# Redesigning a minibinder against a DUF5680 protein

The starting design is a 73-residue minibinder with four helices. It lays its first helix across strands and a helix of its target, a DUF5680 domain-containing protein from an Anaerolineae bacterium, while the other three add scattered contacts. All structures and binding effects here, however believable, are computed rather than measured.

Target sequence: MDLRELERFIILAREHTCLGRSRRLPPERPGAVEIVYREGSLSYRDSYFGQNRLIGQEVVRRAGTVVWGMNYLILIHDLPLAGEELAAFLQRAQLARYRERRLLGPHLFQERNLRYEDRNQGDLAFFQGETQVFYQQEELFRMHYCGGLVR

Starting design: MYLVEITLYILLKLAKRYRNSKDIESIKERMKKIMSAFKAELKDLYKELMSAKSVKEMIEAIKRFREKLARGQ

Here is the predicted structure of the unmutated complex.
């Protein structure tokens, strides 16, 4: 599977999921929330646990065989009232990246007092990175992630 | 995606912070704004929250909805 095809599929899957258009399934792991998006022989599954401290994993399969994955760890801080917009702001920031048809590379997105900063190293085959959201100078959200090809 | 979970977490924190409030209409207005980005996924929860007669009912509605999501519903 060529990396450009993989990247296009992950972008599509994440965009559908971000917009609430992906399917939730009964989880295969007890206590998880699991979301799936399928197109032809490709499937994307996002599986995670928690509410304000989350651990999760995205997995892409081609014809049933796992070909790519990403692990992530999220911390959401106890927030001031402006933090009530965190999820909607994250949605807009992430959609802005997907509309540019890229998954990696630095991304900065700001609206008024909210700032989204994402930075990463590597490429789709082997990468790690970090996302933060700040309200003014206070961190509201932090995610650490890493992933790559699976063979 | 975890954005729905973050939304539910924020709703629950808001409700718990004002558990004993009698001004449920102002809380409903804030919850409308919080849920606006995820209307399709939260449609059933939205209806329950807008029909609630107390913040304690809101807390229970959010908890039940979270359980439904964990079962893939």

Along the binder's first helix, Tyr2, Leu3 and Ile6 meet a largely hydrophobic target surface that includes Ile74, Ile76, Leu90 and Phe141. The binder's Lys13 and Arg30 form salt bridges with the target's Asp78 and Glu84, respectively. Each mutant is built from and compared with the current lead, initially this design.

## I10A

Does the binder need Ile10, which rests against the target's Glu84 from helix 1? Shortening it to alanine is predicted to be harmless. Ala10 only grazes the target's Gly83 and Glu84, suggesting that the original packing contributes little. The current lead stays.

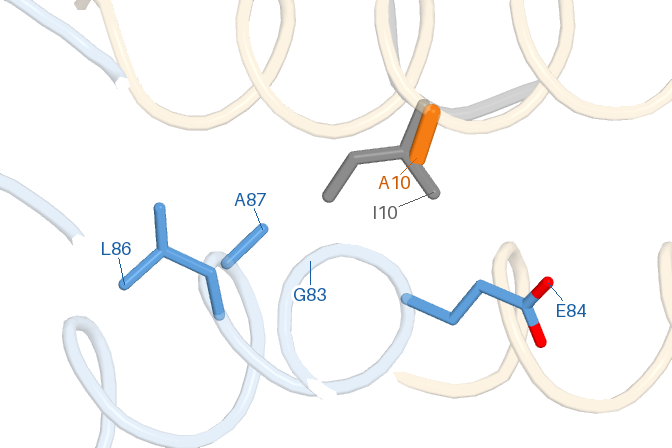
I10A near the target's Gly83, Glu84, Leu86 and Ala87, with the old side chain gray, the new one orange and target residues blue. The close-ups each come from a single predicted structure, whose polar contacts are dashed; only those that persist from model to model count as bonds in the text.

## Y2R, I10D and R71L

The binder's Tyr2 nestles among the target's Tyr48, Tyr72, Ile74 and Phe141 and hydrogen-bonds to its Gln94. Ile10 meets the target's Glu84, and Arg71 skims its Pro26 and Pro27. What if all three change?

The mutant ranks far lower. Arg2 leaves the aromatic cluster and lies near the target's like-charged Arg24, while Asp10 and Leu71 make only faint contacts. Losing the ring is a plausible cause, though it is not isolated.

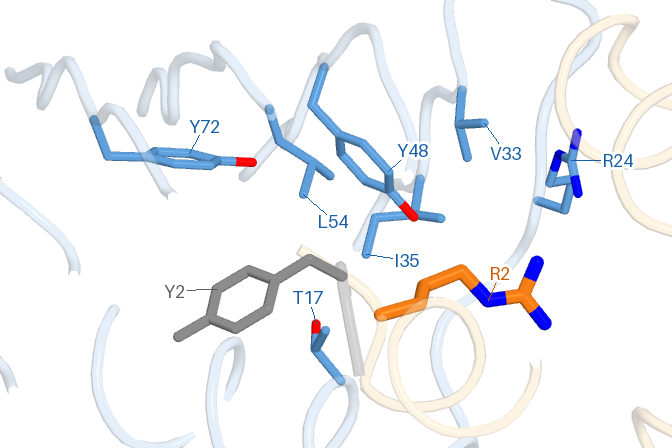
Y2R with target residues including Arg24, Ile35, Tyr48 and Tyr72.

## E5Q

Glu5, in binder helix 1, leans on the target's Tyr48. Does its charge matter? With glutamine, the ranking is essentially unchanged. Gln5 keeps that contact, reaches the target's Leu54 and hydrogen-bonds to its Gln51 and Gly50 backbone. The charge seems dispensable, but the extra contacts bring no gain, so Glu5 stays.

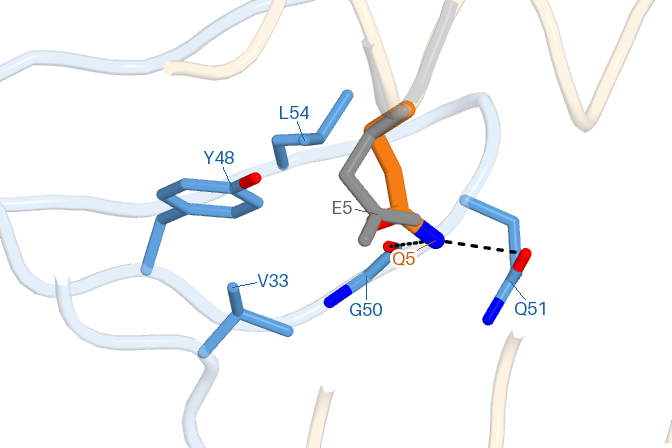
E5Q beside the target's Tyr48, Gly50, Gln51 and Leu54.

## E5P, I34L and R66E

The binder's Glu5, Ile34 and Arg66 touch the target's Tyr48, Glu84 and Gln51, respectively. How does replacing them together go? It is expected to hurt badly. Each new residue keeps its partner, although the binder's Ala37 and Phe38 lose contacts. Proline lacks a backbone NH and may disturb helix 1, but the other substitutions could share the blame.

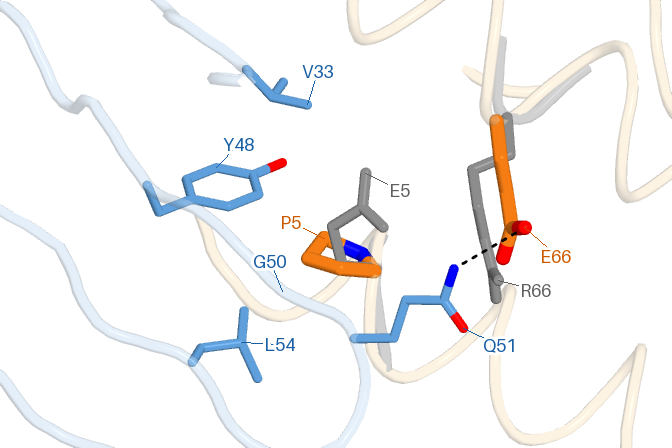
E5P and R66E near the target's Tyr48, Gln51 and Leu54.

## M1L, Y2L and R30K

The binder's Met1 lies against the target's Thr17 and Cys18, Tyr2 occupies the aromatic cluster, and Arg30 pairs with the target's Glu84. Can two leucines and a lysine stand in?

This combination ranks far below the current lead. Leu1 shifts to the target's Tyr72 and Met143, Leu2 misses its Phe141 and Gln94, and Lys30 forms no salt bridge. Any of these changes could contribute.

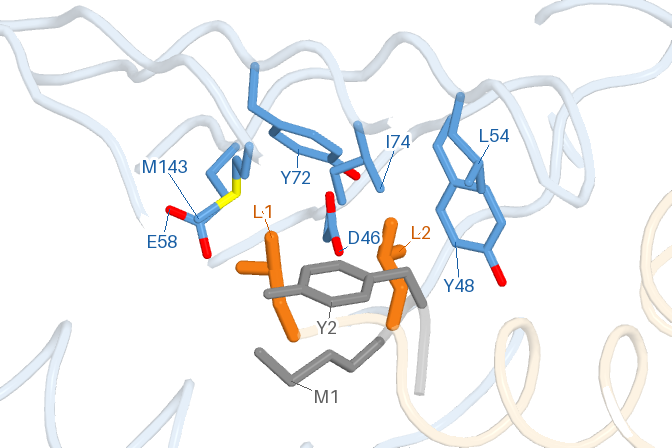
Y2L and M1L among the target's Tyr48, Tyr72, Ile74 and Met143.

## T7W, I10L and R30K

The binder's Thr7 just brushes the target's Ala87, while Ile10 and Arg30 both engage the target's Glu84. What comes of a tryptophan plus two conservative swaps?

The set is predicted to be very harmful. Trp7 covers the target's Ala87, Ala88 and Gln91, and Leu10 keeps its partner, but Lys30 loses steady contact and Tyr2 slips off the target's Tyr72. Crowding by tryptophan or the missing salt bridge may be responsible.

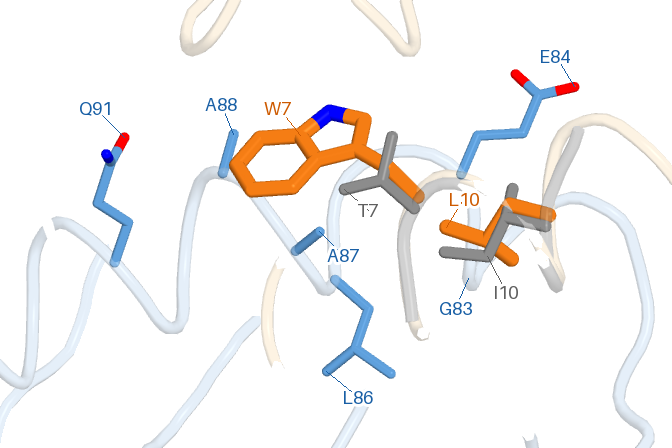
I10L and T7W along the target's Glu84, Ala87, Ala88 and Gln91.

## Q73E

Gln73 ends the binder and has no lasting contact with the target. Would a negative charge register here? The ranking hardly moves, probably because Glu73 finds no partner either. The substitution is not kept.

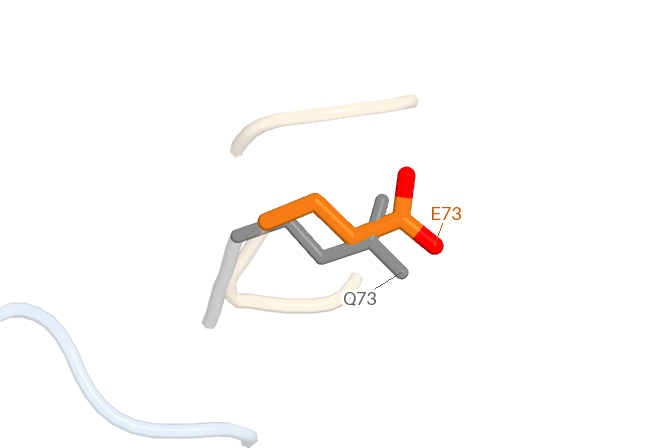
Q73E, with no target residue close enough to be drawn.

## L3A, F38Q and E41K

The binder's Leu3 sits against the target's Leu90 and Gln91, Phe38 against its Ala87 and Gln91, and Glu41 against its Gly20. What happens when all three are replaced?

The design ranks much lower. Lys41 gains a hydrogen bond to the target's Thr17 backbone, but Ala3 and Gln38 scarcely reach the target helix. Lost hydrophobic packing is a likely explanation, although the charge reversal may also matter.

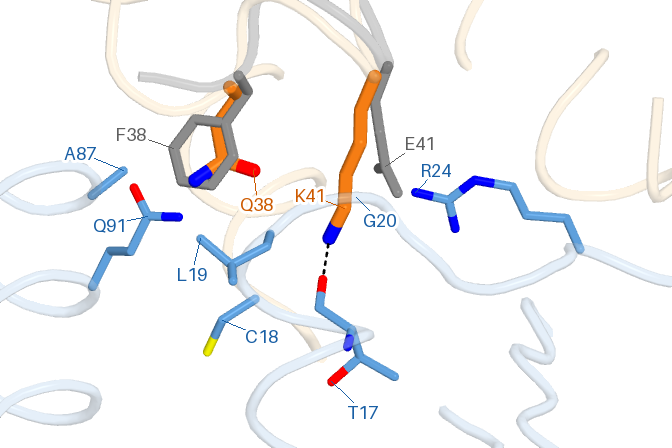
E41K and F38Q with the target's Thr17, Gly20, Ala87 and Gln91.

## Y2F, A37L and R71K

The binder's Tyr2 hydrogen-bonds to the target's Gln94, Ala37 rests on its Ala88, and Arg71 grazes its Pro26 and Pro27. How do these substitutions fare together?

They are predicted to be harmless, and the current lead stands. Phe2 loses the hydrogen bond but holds the target's Ile74 and Phe141. Leu37 takes over the target's Ala87 and Gln91 from the binder's Phe38, and Lys71 stays peripheral. At position 2, the ring may matter more than the hydroxyl.

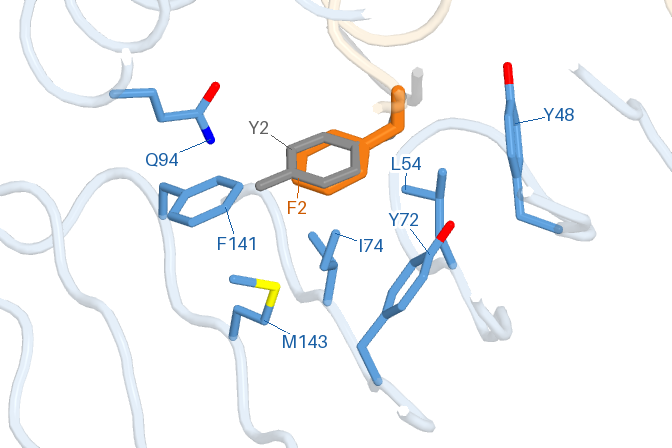
Y2F among the target's Tyr72, Ile74, Gln94 and Phe141.

## L69M

Leu69, in binder helix 4, lies against the target's Arg24. What does an unbranched methionine do here? It ranks higher, and this mutant becomes the current lead.

Met69 touches both Arg24 and Val33 of the target. Elsewhere, the binder's Glu5 adds packing with the target's Gln51 and Leu54, and Arg66 trades packing for a hydrogen bond to the target's Gly50 backbone. The flexible side chain may let this edge settle more comfortably.

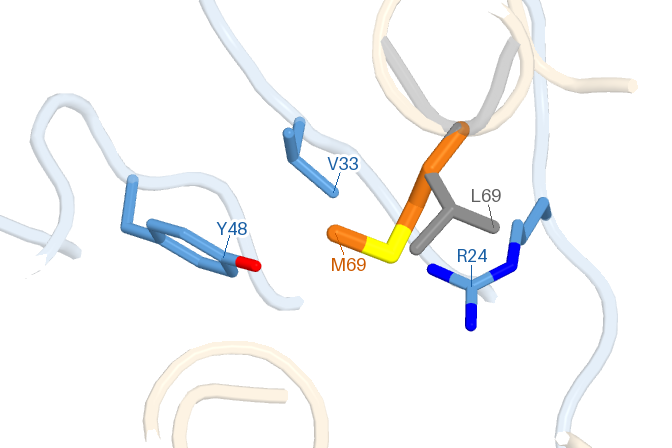
L69M beside the target's Arg24, Val33 and Tyr48.

## M1S, E41D and A70K

The binder's Met1 now contacts the target's Thr17, Cys18 and Ile35. Glu41 forms a salt bridge with the target's Arg24, and Ala70 skims its Pro27, Ala32 and Val33. What follows from changing all three?

The combination is expected to help, and it joins L69M in the current lead. Ser1 and Lys70 touch the target only lightly, Asp41 keeps the salt bridge, and the binder's Phe38 gains packing with the target's Ala87 and Ala88. Smaller side chains may let the binder seat better, but no single substitution can take credit.

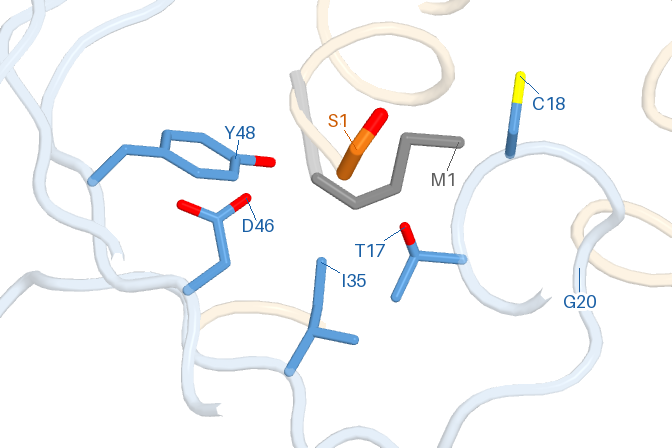
M1S near the target's Thr17, Cys18, Ile35, Asp46 and Tyr48.

## R66Q

Can glutamine replace the binder's Arg66, which hydrogen-bonds to the target's Gly50 backbone and lies along its Gln51? The mutant ranks about level and is not adopted. Gln66 retains only a light touch on the target's Gln51, so the arginine's contacts appear optional.

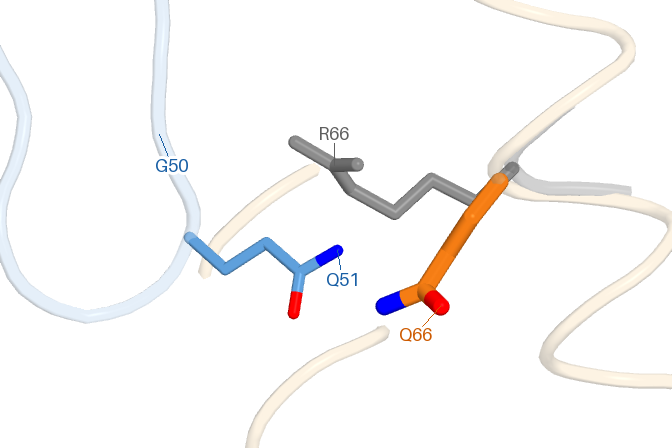
R66Q next to the target's Gly50 and Gln51.

## I34W, F65L and M69L

The binder's Ile34 meets the target's Glu84, Phe65 brushes its Arg24, and Met69 spans its Arg24 and Val33. What do a tryptophan and two leucines bring?

They are expected to hurt greatly. Trp34 hydrogen-bonds to the target's Glu84, Leu65 loses contact and Leu69 keeps both partners, while the binder's Gln73 loses a backbone hydrogen bond to the target's Arg24. These modest shifts explain little. Reversing L69M or disturbing the binder's own packing may contribute.

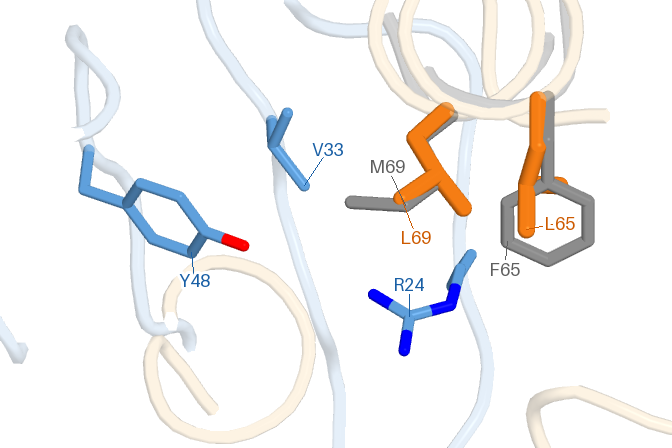
M69L and F65L by the target's Arg24, Val33 and Tyr48.

## R66K, K70D and Q73M

Near the binder's end, Arg66 engages the target's Gly50 and Gln51, Lys70 skims the loop around its Gly31, and Gln73 bonds to its Arg24. How does this stretch respond to three substitutions?

The mutant ranks lower. Lys66 and Asp70 make only glancing contacts, Met73 makes no steady ones, and the binder's Met69 leaves the target's Val33. Several small losses may together loosen helix 4.

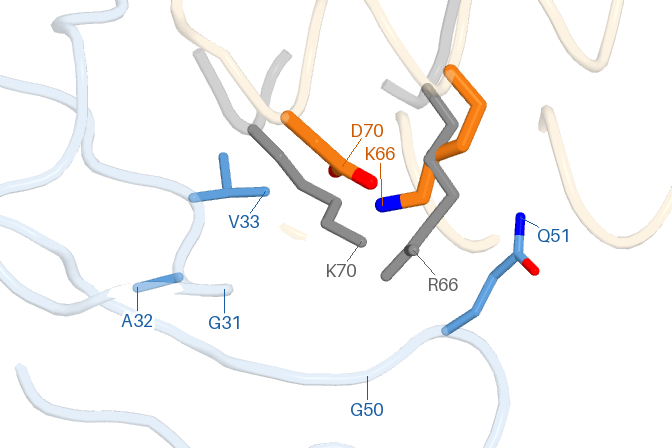
K70D and R66K with the target's Gly31, Ala32, Val33, Gly50 and Gln51.

## L12A, L14A and R66L

The binder's Leu12 and Leu14 hardly reach the target's Gln51 and Glu84, while Arg66 bonds to its Gly50 backbone. What if both leucines shrink and the arginine turns hydrophobic?

The change is predicted to be strongly harmful. Leu66 still contacts the target's Gln51, the alanines offer almost nothing, and the binder's Glu5 loses some packing. Since R66Q is tolerated, one inference is that the two leucines support the binder's own fold.

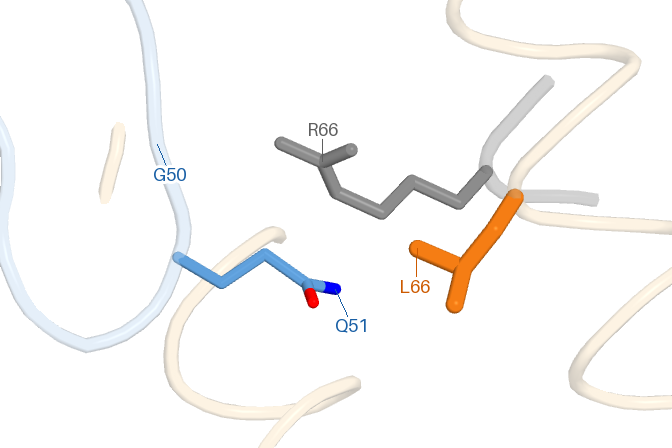
R66L beside the target's Gly50 and Gln51.

## Y2L, K70W and G72M

The binder's Tyr2 now nestles against the target's Tyr72, Ile74, Phe141 and Met143, while the binder's Lys70 and Gly72 only graze the target. Where does replacing this trio lead?

It ranks far lower. Trp70 settles on the target's Gly31 and Ala32 and Met72 stays marginal, but Leu2 keeps only the target's Ile74. As in the earlier Y2L mutant, leucine seems a poor substitute for a ring, though neither mutant tests it alone.

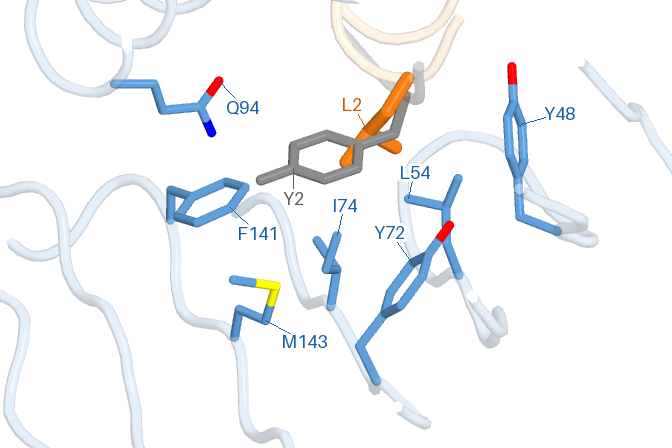
Y2L among the target's Tyr72, Ile74, Gln94, Phe141 and Met143.

## E5L, K13Y and K70V

The binder's Glu5 hydrogen-bonds to the target's Tyr48, Lys13 pairs with its Asp78, and Lys70 hovers near its Gly31. What is the effect of removing all three charges?

It is expected to hurt. Leu5 meets the target's Val33, Tyr48 and Leu54, Tyr13 bonds to its Leu79 backbone, and Val70 touches its Gly31. These contacts apparently do not repay the lost hydrogen bond and salt bridge.

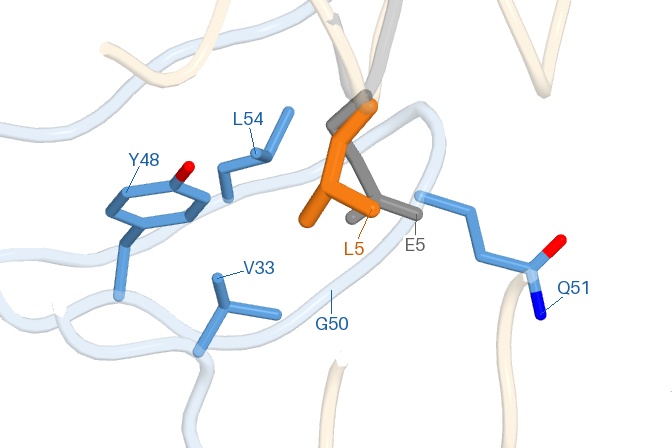
E5L near the target's Val33, Tyr48, Gln51 and Leu54.

## A37L

Ala37, in a binder loop, rests on the target's Ala88 and makes a backbone hydrogen bond to its Gln91. How does leucine do here by itself? It is predicted to be harmful.

Leu37 covers the target's Ala87, Ala88 and Gln91, but the hydrogen bond disappears and the binder's Phe38 loses those same three partners. The neighbors probably compete for one surface. A similar exchange is tolerated alongside Y2F and R71K, so its cost seems to depend on context.

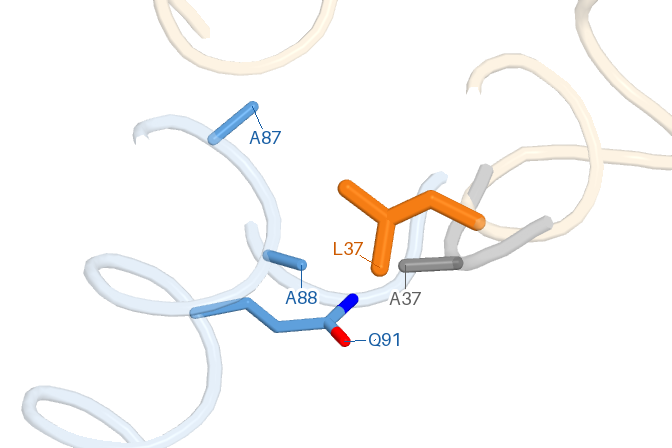
A37L against the target's Ala87, Ala88 and Gln91.

## S1T

The binder's Ser1 lightly touches the target's Thr17, Ile35, Asp46 and Tyr48. Does an extra methyl group count? The ranking stays about the same. Thr1 sits more firmly on the target's Thr17, apparently too small a change to matter, and Ser1 remains.

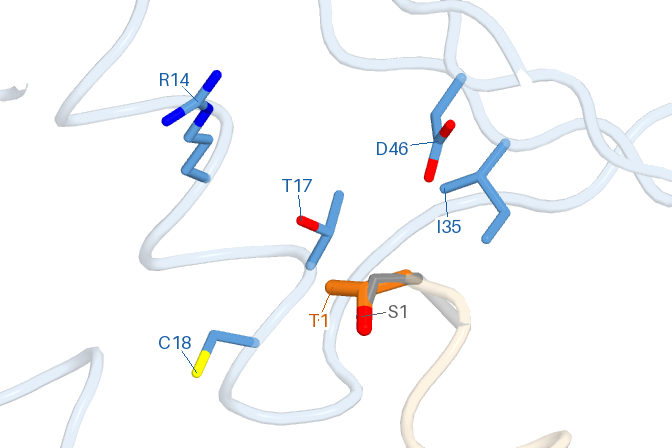
S1T near the target's Thr17, Cys18, Ile35 and Asp46.

## The final design and what this target wants

The best design carries M1S, E41D, L69M and A70K. It ranks higher than the start, and its interface is predicted with confidence.

Final design: SYLVEITLYILLKLAKRYRNSKDIESIKERMKKIMSAFKADLKDLYKELMSAKSVKEMIEAIKRFREKMKRGQ

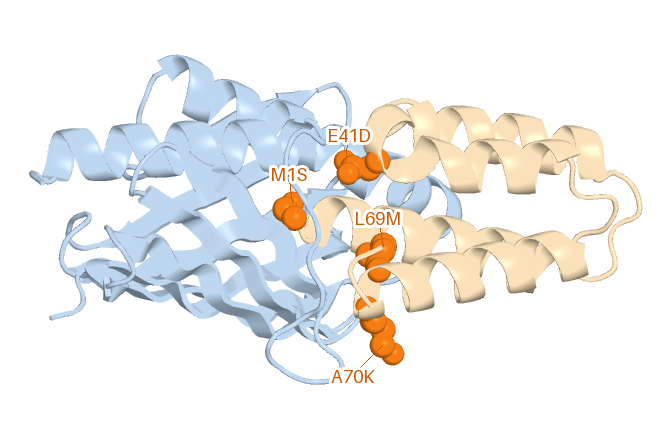
The final complex, with the target pale blue, the binder pale orange and side chains that differ from the start as orange spheres.

The predictions favor a binder with an aromatic ring at position 2, facing the target's Ile74 and Phe141. Hydrophobic Leu3, Phe38 and the untested Ile6 complete the binder's central packing, with a small residue at 37 leaving room for Phe38. At the edge, they favor Met69 against the target's Arg24 and Val33, and the binder's Ser1, Asp41 and Lys70 as a set. The binder's Lys13 and Arg30 look worth keeping for their salt bridges, though that evidence comes from combined substitutions.

Binder positions 1, 5, 10, 66 and 73 each tolerate a modest change. The predictions disfavor leucine at 37 in the final design and, with less certainty about cause, arginine or leucine at 2, proline in helix 1, tryptophan at 7 or 34, and trimming the binder's Leu12 and Leu14.